Our target is the Ig-like domain of the human SPEG neighbor protein.

Target sequence: PRVLEPLKDVVLIEGSAAKLTCRISAFPDPFIRWSKDGKELRDGPKYRYVFEDPDVVALVVRDGELADLGQYSINVTNPFGQCSDSARIL

The site runs across strands carrying F31, I32, R48, Y49 and F51, and into the neighboring loops. These offer rings such as F27, P28, P45 and F80, and charges such as D29, D43, D53 and R62. Facing them is a 78-residue minibinder that makes contact through two helices.

Starting design: LEEIYRQYKRNLRRHLGQMRRFLQALERELAEAEAAGASEARIERLRREVREQEQAIQRYQRQARRRYLRRLREALAQ

Here is the predicted structure of the unmutated complex.
Amino acid sequence: PRVLEPLKDVVLIEGSAAKLTCRISAFPDPFIRWSKDGKELRDGPKYRYVFEDPDVVALVVRDGELADLGQYSINVTNPFGQCSDSARIL
Amino acid sequence: LEEIYRQYKRNLRRHLGQMRRFLQALERELAEAEAAGASEARIERLRREVREQEQAIQRYQRQARRRYLRRLREALAQ
């Protein structure tokens, strides 16, 4: 797997969503994991996982608040290897 | 070839699971907002998010199936 367009830092606006987007190249289909400050994210209404054609993967952090600031990471894994990238919500 | 299918199924289940659990959380949030008499703007926003997530799940399923079939054909052609 390879990151074609990296994540970029985003600025948090309280009450609004923050979206971290990247493009990846991975064949066969990769498994995507997201973490915040080294801890894998948990399912719930806070995080929306986005998978869009052709190669766009994104994380939406809903209802932004100060606790959402930090470093977010993506891990992309398939049978041939893995890659990762990070960006901050400021 | 069995490995290709297993990877496709495992990834499909895991990603769809994440997407469906988010949909369930949205549906709970909508039900709570309706019961509490939240503003119509908030209720319509939540309904829109539910519809968008439902559509995203369907798109993801189609995309994953297309990629699997392509890989299968390439493996059979060698």

Every structure and every effect on binding here is computed, and none is measured. Each trial mutates the best design so far, which we call the template, and only a predicted improvement replaces it.

## Trial 1: R14K

In silico, the R14K variant's affinity is on par with the template's. On the binder's first helix, arginine and lysine both lie against the target's F31, so either long side chain seems able to cover that ring. We keep R14.

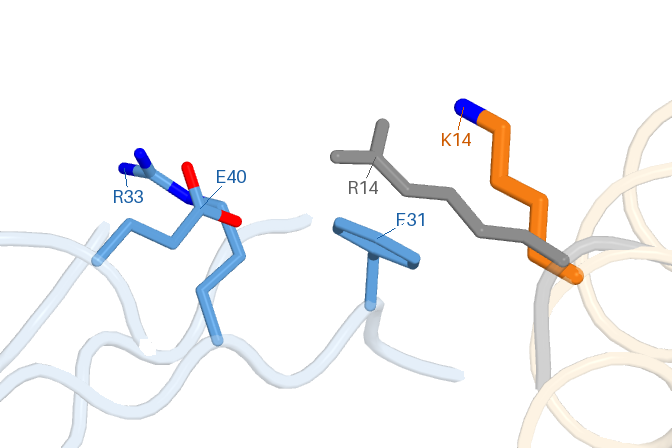
R14K beside target F31, R33 and E40, with the old side chain gray, the new one orange and target residues blue. Throughout, dashed lines are the polar contacts of just the one model drawn; the text counts only contacts that most of the models share.

## Trial 2: R21H/E29D

R21H/E29D is a large predicted loss for binding. In the template, binder R21 forms a salt bridge with target D43, and binder E29 with target R62. Histidine is mostly uncharged and aspartate is shorter, so both bridges may suffer. But the variant cannot be placed reliably on the target, and we cannot separate the two mutations.

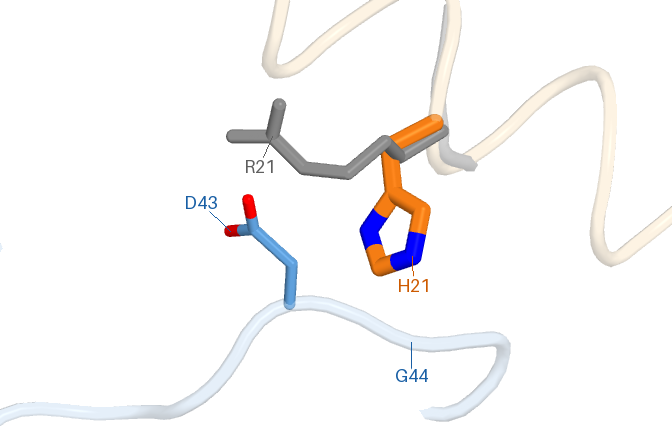
R21H with target D43 and G44.

## Trial 3: M19Q/Q63Y

M19Q/Q63Y is predicted to leave us a much weaker binder. Binder M19 normally rests on target F51, and binder Q63, on the second helix, against target D53. One mutation makes a greasy contact polar, while the other puts a bulky ring beside an acid. Either could matter, and no dependable complex emerges to tell us which.

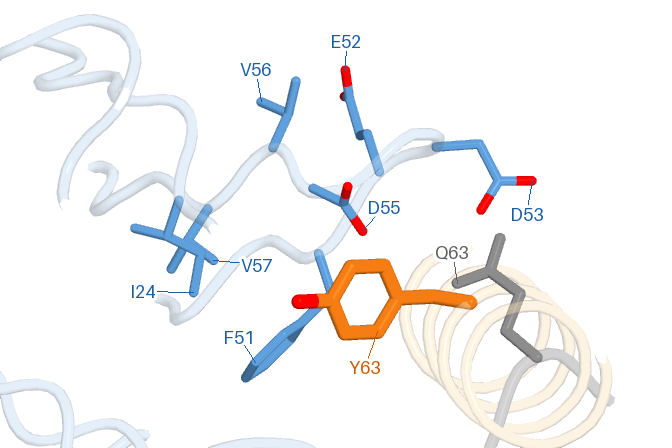
Q63Y among target residues including F51, E52, D53 and D55.

## Trial 4: Q18K

Modelled binding by the Q18K variant trails the template's by a wide margin. Binder Q18 sits against target Y49, and with lysine there the binder's placement becomes uncertain. This single mutation suggests that a positive charge is poorly tolerated where a neutral amide meets the aromatic surface.

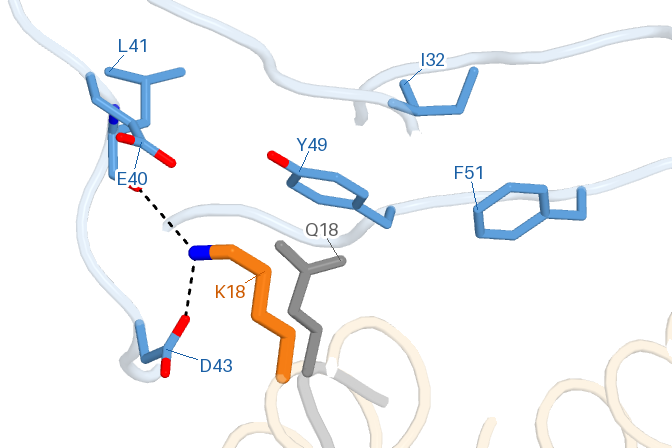
Q18K with target I32, D43, Y49, F51 and neighbors.

## Trial 5: R66H

The R66H variant's computed affinity is about level with the template's. Binder R66 gives up its salt bridge to target D53, and histidine finds no lasting partner. That bridge looks dispensable, perhaps because binder R67 also pairs with D53. The template stays.

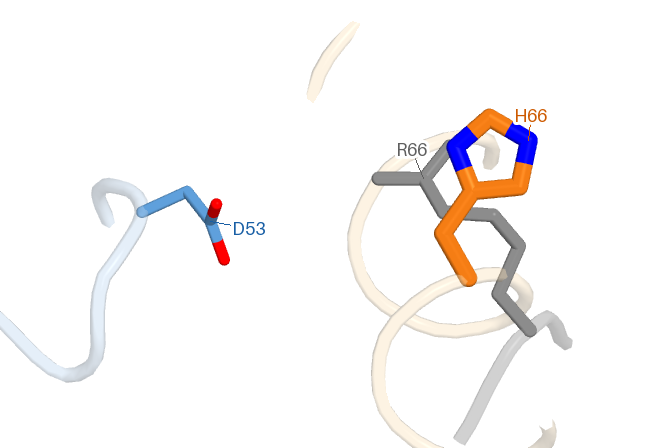
R66H and target D53.

## Trial 6: A56L

A56L is predicted to be binding-neutral. On the binder's second helix, alanine only grazes target R48, and the larger leucine does no more. Elsewhere, binder I4 and Q7 gain contacts while Q63 and R71 lose some, with no clear net benefit. We keep alanine.

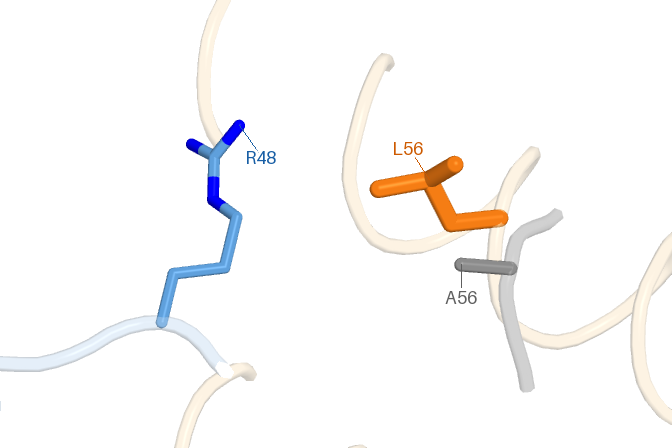
A56L and target R48.

## Trial 7: L26V

L26V gives us a stronger binder in the prediction, and it becomes the template. Leucine and valine alike merely brush target R62 from the binder's first helix, so the contacts do not explain the gain.

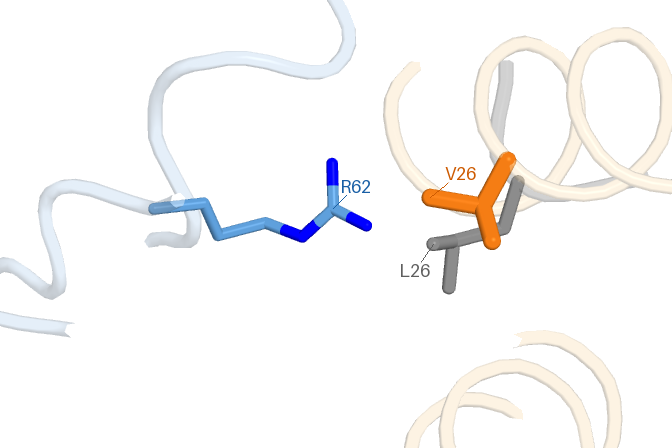
L26V and target R62.

## Trial 8: H15R/Q53F

Predicted binding by the H15R/Q53F variant falls behind the template's. Binder H15 touches target F31 and F51 and hydrogen-bonds to the backbone of I32. Arginine keeps F51 but loses F31 and bonds to the backbone of P30 instead. Binder M19 also comes off F51.

At binder position 53, phenylalanine leans on target R48 as glutamine did. The changes around position 15 are a plausible cause, though the pair leaves that open.

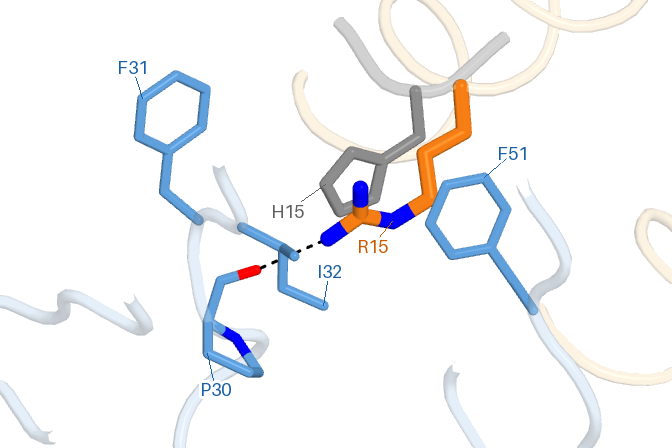
H15R with target P30, F31, I32 and F51.

## Trial 9: H15R/F22E

In silico, the H15R/F22E variant's affinity drops steeply from the template's. No trustworthy arrangement of the two proteins remains. Binder F22 normally nestles among target P45, Y47, R48 and R62, and glutamate replaces that broad ring with a charge. H15R still allowed a defined complex in the previous trial, which casts suspicion on F22E without isolating it.

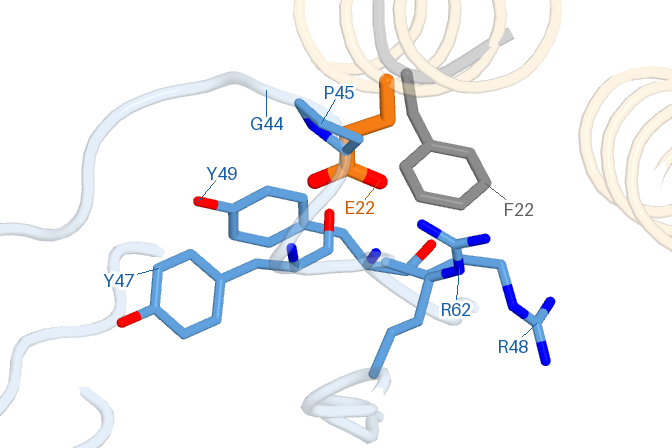
F22E, with the variant laid onto the earlier design's pose, near target P45, Y47, R48 and R62.

## Trial 10: H15N

H15N is a predicted gain for binding. Asparagine keeps histidine's contacts with target F31 and F51 and its hydrogen bond to the I32 backbone, then adds a bond to the P30 backbone. A compact amide can both donate and accept hydrogen bonds, which seems to suit this exposed stretch of main chain.

Binder I4 also settles onto target F27, P28 and F80. The template now carries L26V/H15N.

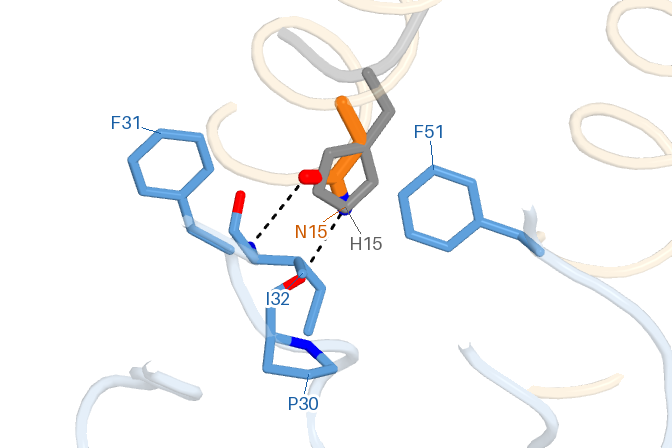
H15N with target P30, F31, I32 and F51.

## Trial 11: N15W/L72V

N15W/L72V is expected to make the binder weaker. Tryptophan touches target I32 and F51 but forfeits both of asparagine's backbone hydrogen bonds and the F31 contact. Valine at binder position 72 loses a faint touch on target F27.

Binder I4 leaves its patch too, and new contacts with target D29 evidently do not compensate. The result fits a preference for a small polar residue at 15, although L72V may contribute.

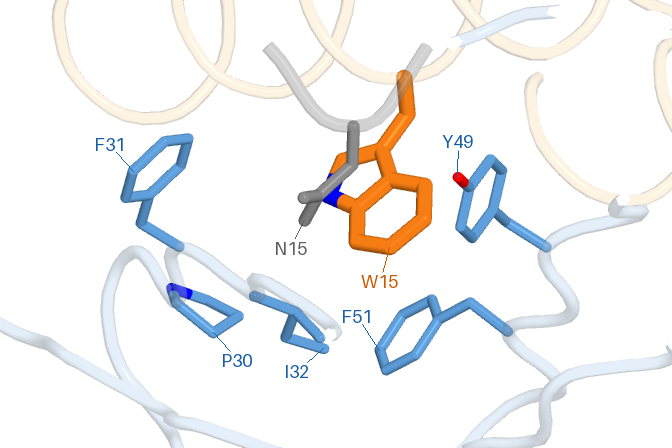
N15W with target P30, F31, I32, Y49 and F51.

## Trial 12: R21K

Computed binding by the R21K variant resembles the template's. Lysine preserves both the packing and the salt bridge with target D43, so either long, positive side chain appears to serve. Binder Q18 loses a hydrogen bond to the target's I32 backbone at little apparent cost. We keep R21.

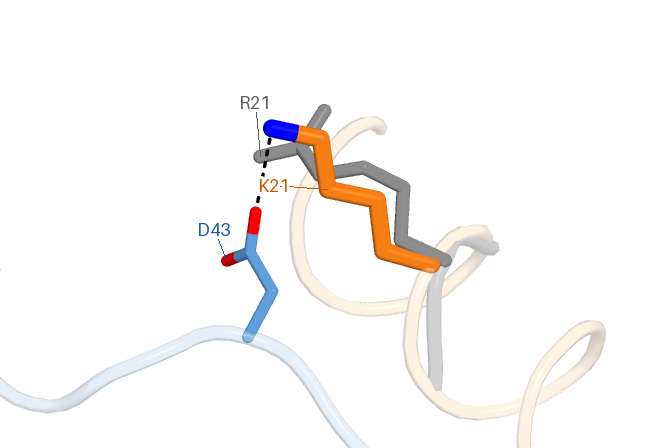
R21K and target D43.

## Trial 13: Q63I

The Q63I variant's modelled affinity falls far below the template's. Isoleucine touches target E52 as well as D53, placing a branched hydrocarbon against two acids where glutamine offered a polar tip.

Binder R66 and R67 gain salt bridges, but R59 comes close to the like-charged target R48, and I4 slips off target F27, P28 and F80. Together with the earlier tyrosine variant, this suggests that position 63 prefers a flexible, polar side chain.

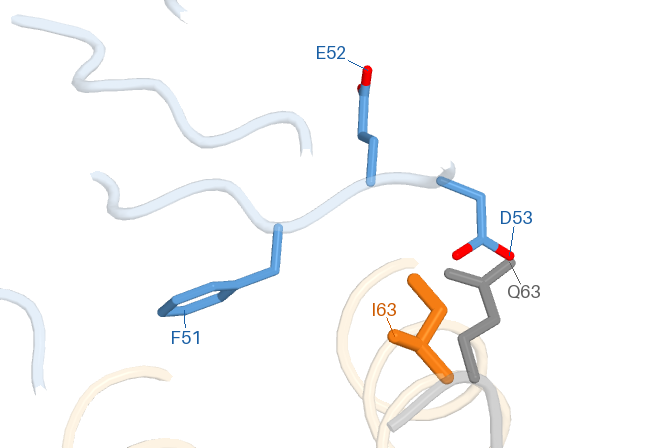
Q63I with target F51, E52 and D53.

## Trial 14: Y68W

Y68W comes out binding-neutral in the model. Either ring on the binder's second helix rests on target F27. Binder Y8 gains a contact with target D29, while I4 loses F27 and other contacts shift. The larger ring brings no evident advantage, so tyrosine stays.

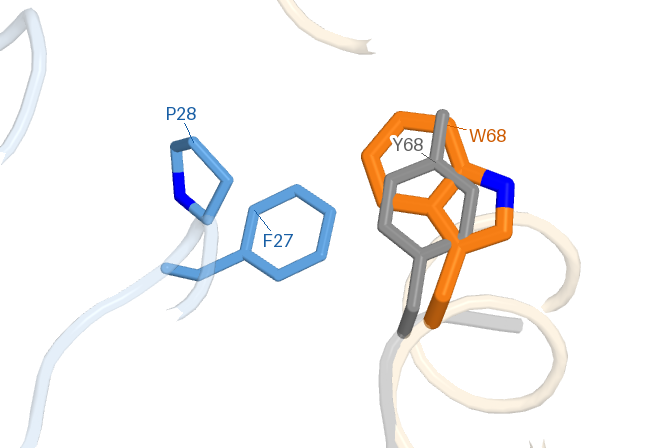
Y68W with target F27 and P28.

## Trial 15: R21H/R67Y

R21H/R67Y leaves a binder that is predicted to be weaker. Histidine at 21 still touches target D43, but without a salt bridge. Tyrosine at 67 lies on target D53 and P54, giving up arginine's bridges to D29 and D53.

Binder N15 also loses its hold on target P30 and F31. Removing positive charges that face acids is a likely cost, though we cannot divide it between the mutations.

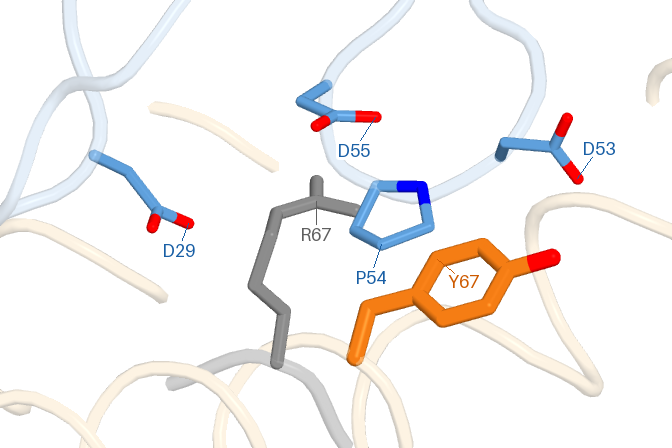
R67Y with target D29, D53, P54 and D55.

## Trial 16: I4L/Y8F

Predicted binding by the I4L/Y8F variant surpasses the template's. Near the start of the binder's first helix, leucine covers the same target rings as isoleucine: F27, P28 and F80. Phenylalanine at 8 packs against target D29, which tyrosine only skimmed.

Binder Y68 also reaches target P28, while N11 and Q18 lose hydrogen bonds to the target backbone. Snugger packing may explain the gain, but neither mutation can claim it alone. Both join the template.

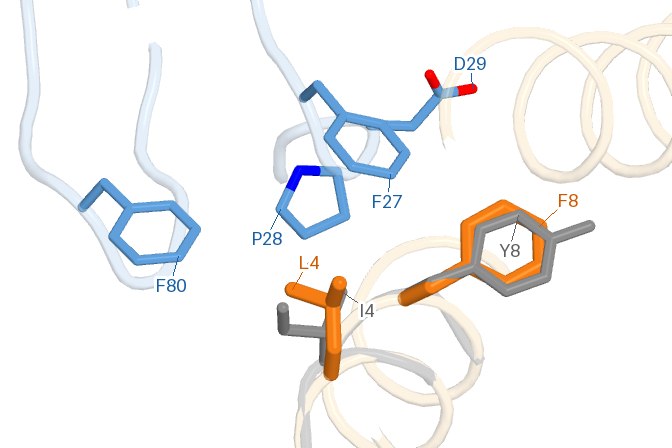
I4L/Y8F with target F27, P28, D29 and F80.

## Trial 17: E29N/A64H

In silico, the E29N/A64H variant's affinity declines sharply from the template's. Asparagine at binder position 29 loses the salt bridge to target R62 and just grazes P45. Histidine at 64 finds no stable contact, where alanine lightly touched target D29.

Binder N15 loses both backbone hydrogen bonds as well. As with E29D earlier, glutamate's charge and reach may be missed, but each time a second mutation clouds the picture.

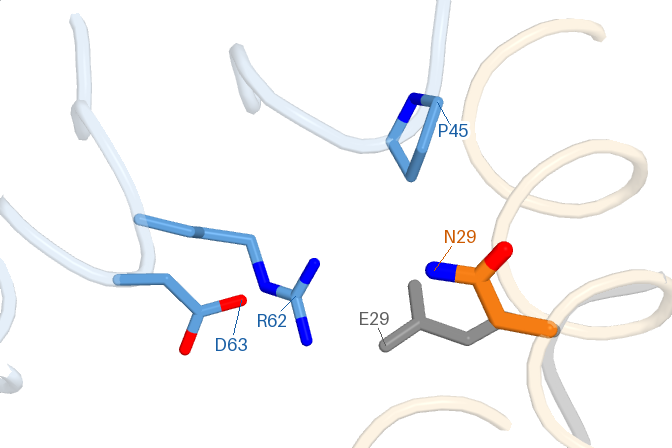
E29N with target P45, R62 and D63.

## Trial 18: F22R/Y60V

F22R/Y60V is a heavy loss for modelled binding. Two binder rings go at once: F22, from its seat between target P45 and R62, and Y60, from target F51. Arginine would bring positive charge near target R48 and R62, and valine may be too short to reach F51. These remain inferences, since the variant has no well-defined position on the target.

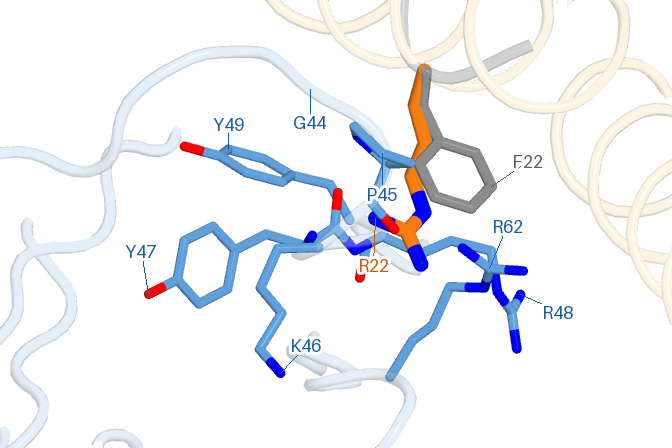
F22R, with the variant laid onto the earlier design's pose, near target P45, Y47, R48 and R62.

## Trial 19: L4I/Q18I

L4I/Q18I makes for a weaker binder, according to the prediction. Isoleucine at 4 still meets target F27, P28 and F80, and isoleucine at 18 still meets target Y49. Binder Y68 loses target P28, while N11 regains a hydrogen bond to the backbone of target D29. These modest shifts do not clearly explain the decline or assign it to either mutation.

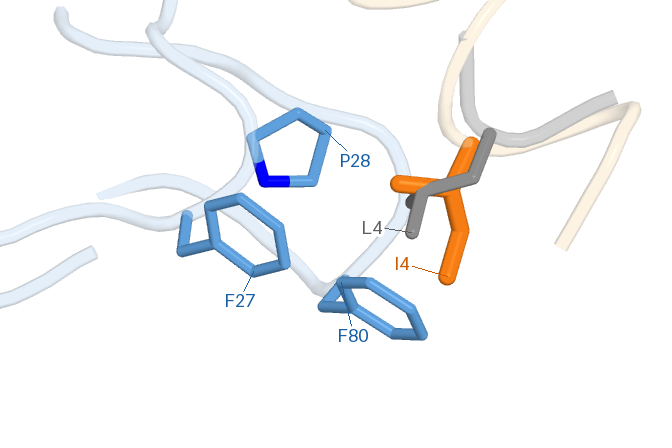
L4I with target F27, P28 and F80.

## What this target wants

The best design carries I4L/Y8F/H15N/L26V. Its predicted binding is far better than the starting design's, and its interface is modelled with confidence.

Final design: LEELYRQFKRNLRRNLGQMRRFLQAVERELAEAEAAGASEARIERLRREVREQEQAIQRYQRQARRRYLRRLREALAQ

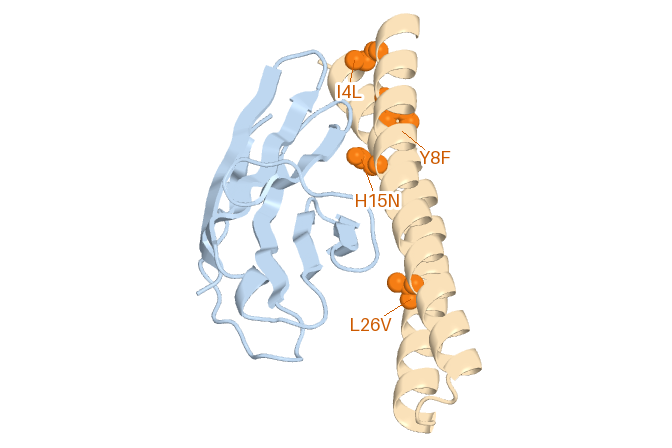
The final complex, with the target pale blue, the binder pale orange and the side chains that differ from the start as orange spheres.

Along the first helix, the predictions favor a compact amide at binder position 15, bonding to the backbone of target P30 and I32. They favor the L4/F8 pair against the target's F27 to D29 loop, and valine at 26, for reasons the contacts leave unclear. They also support neutral glutamine at 18 against target Y49 and polar glutamine at 63 beside target D53.

Other preferences rest on paired mutations and are less certain. Keep binder F22 among target P45, Y47, R48 and R62, and keep binder M19 and Y60 on target F51. Match the surrounding charges, with arginine or lysine at 21 for target D43, glutamate at 29 for target R62, and arginine at 67 for target D29 and D53. Binder positions 14, 56, 66 and 68 tolerate the substitutions tried.

The predictions argue most directly against lysine at 18 and isoleucine at 63. More tentatively, they suggest avoiding large side chains at 15, charged ones at 22, and the loss of the salt bridges from 21, 29 and 67.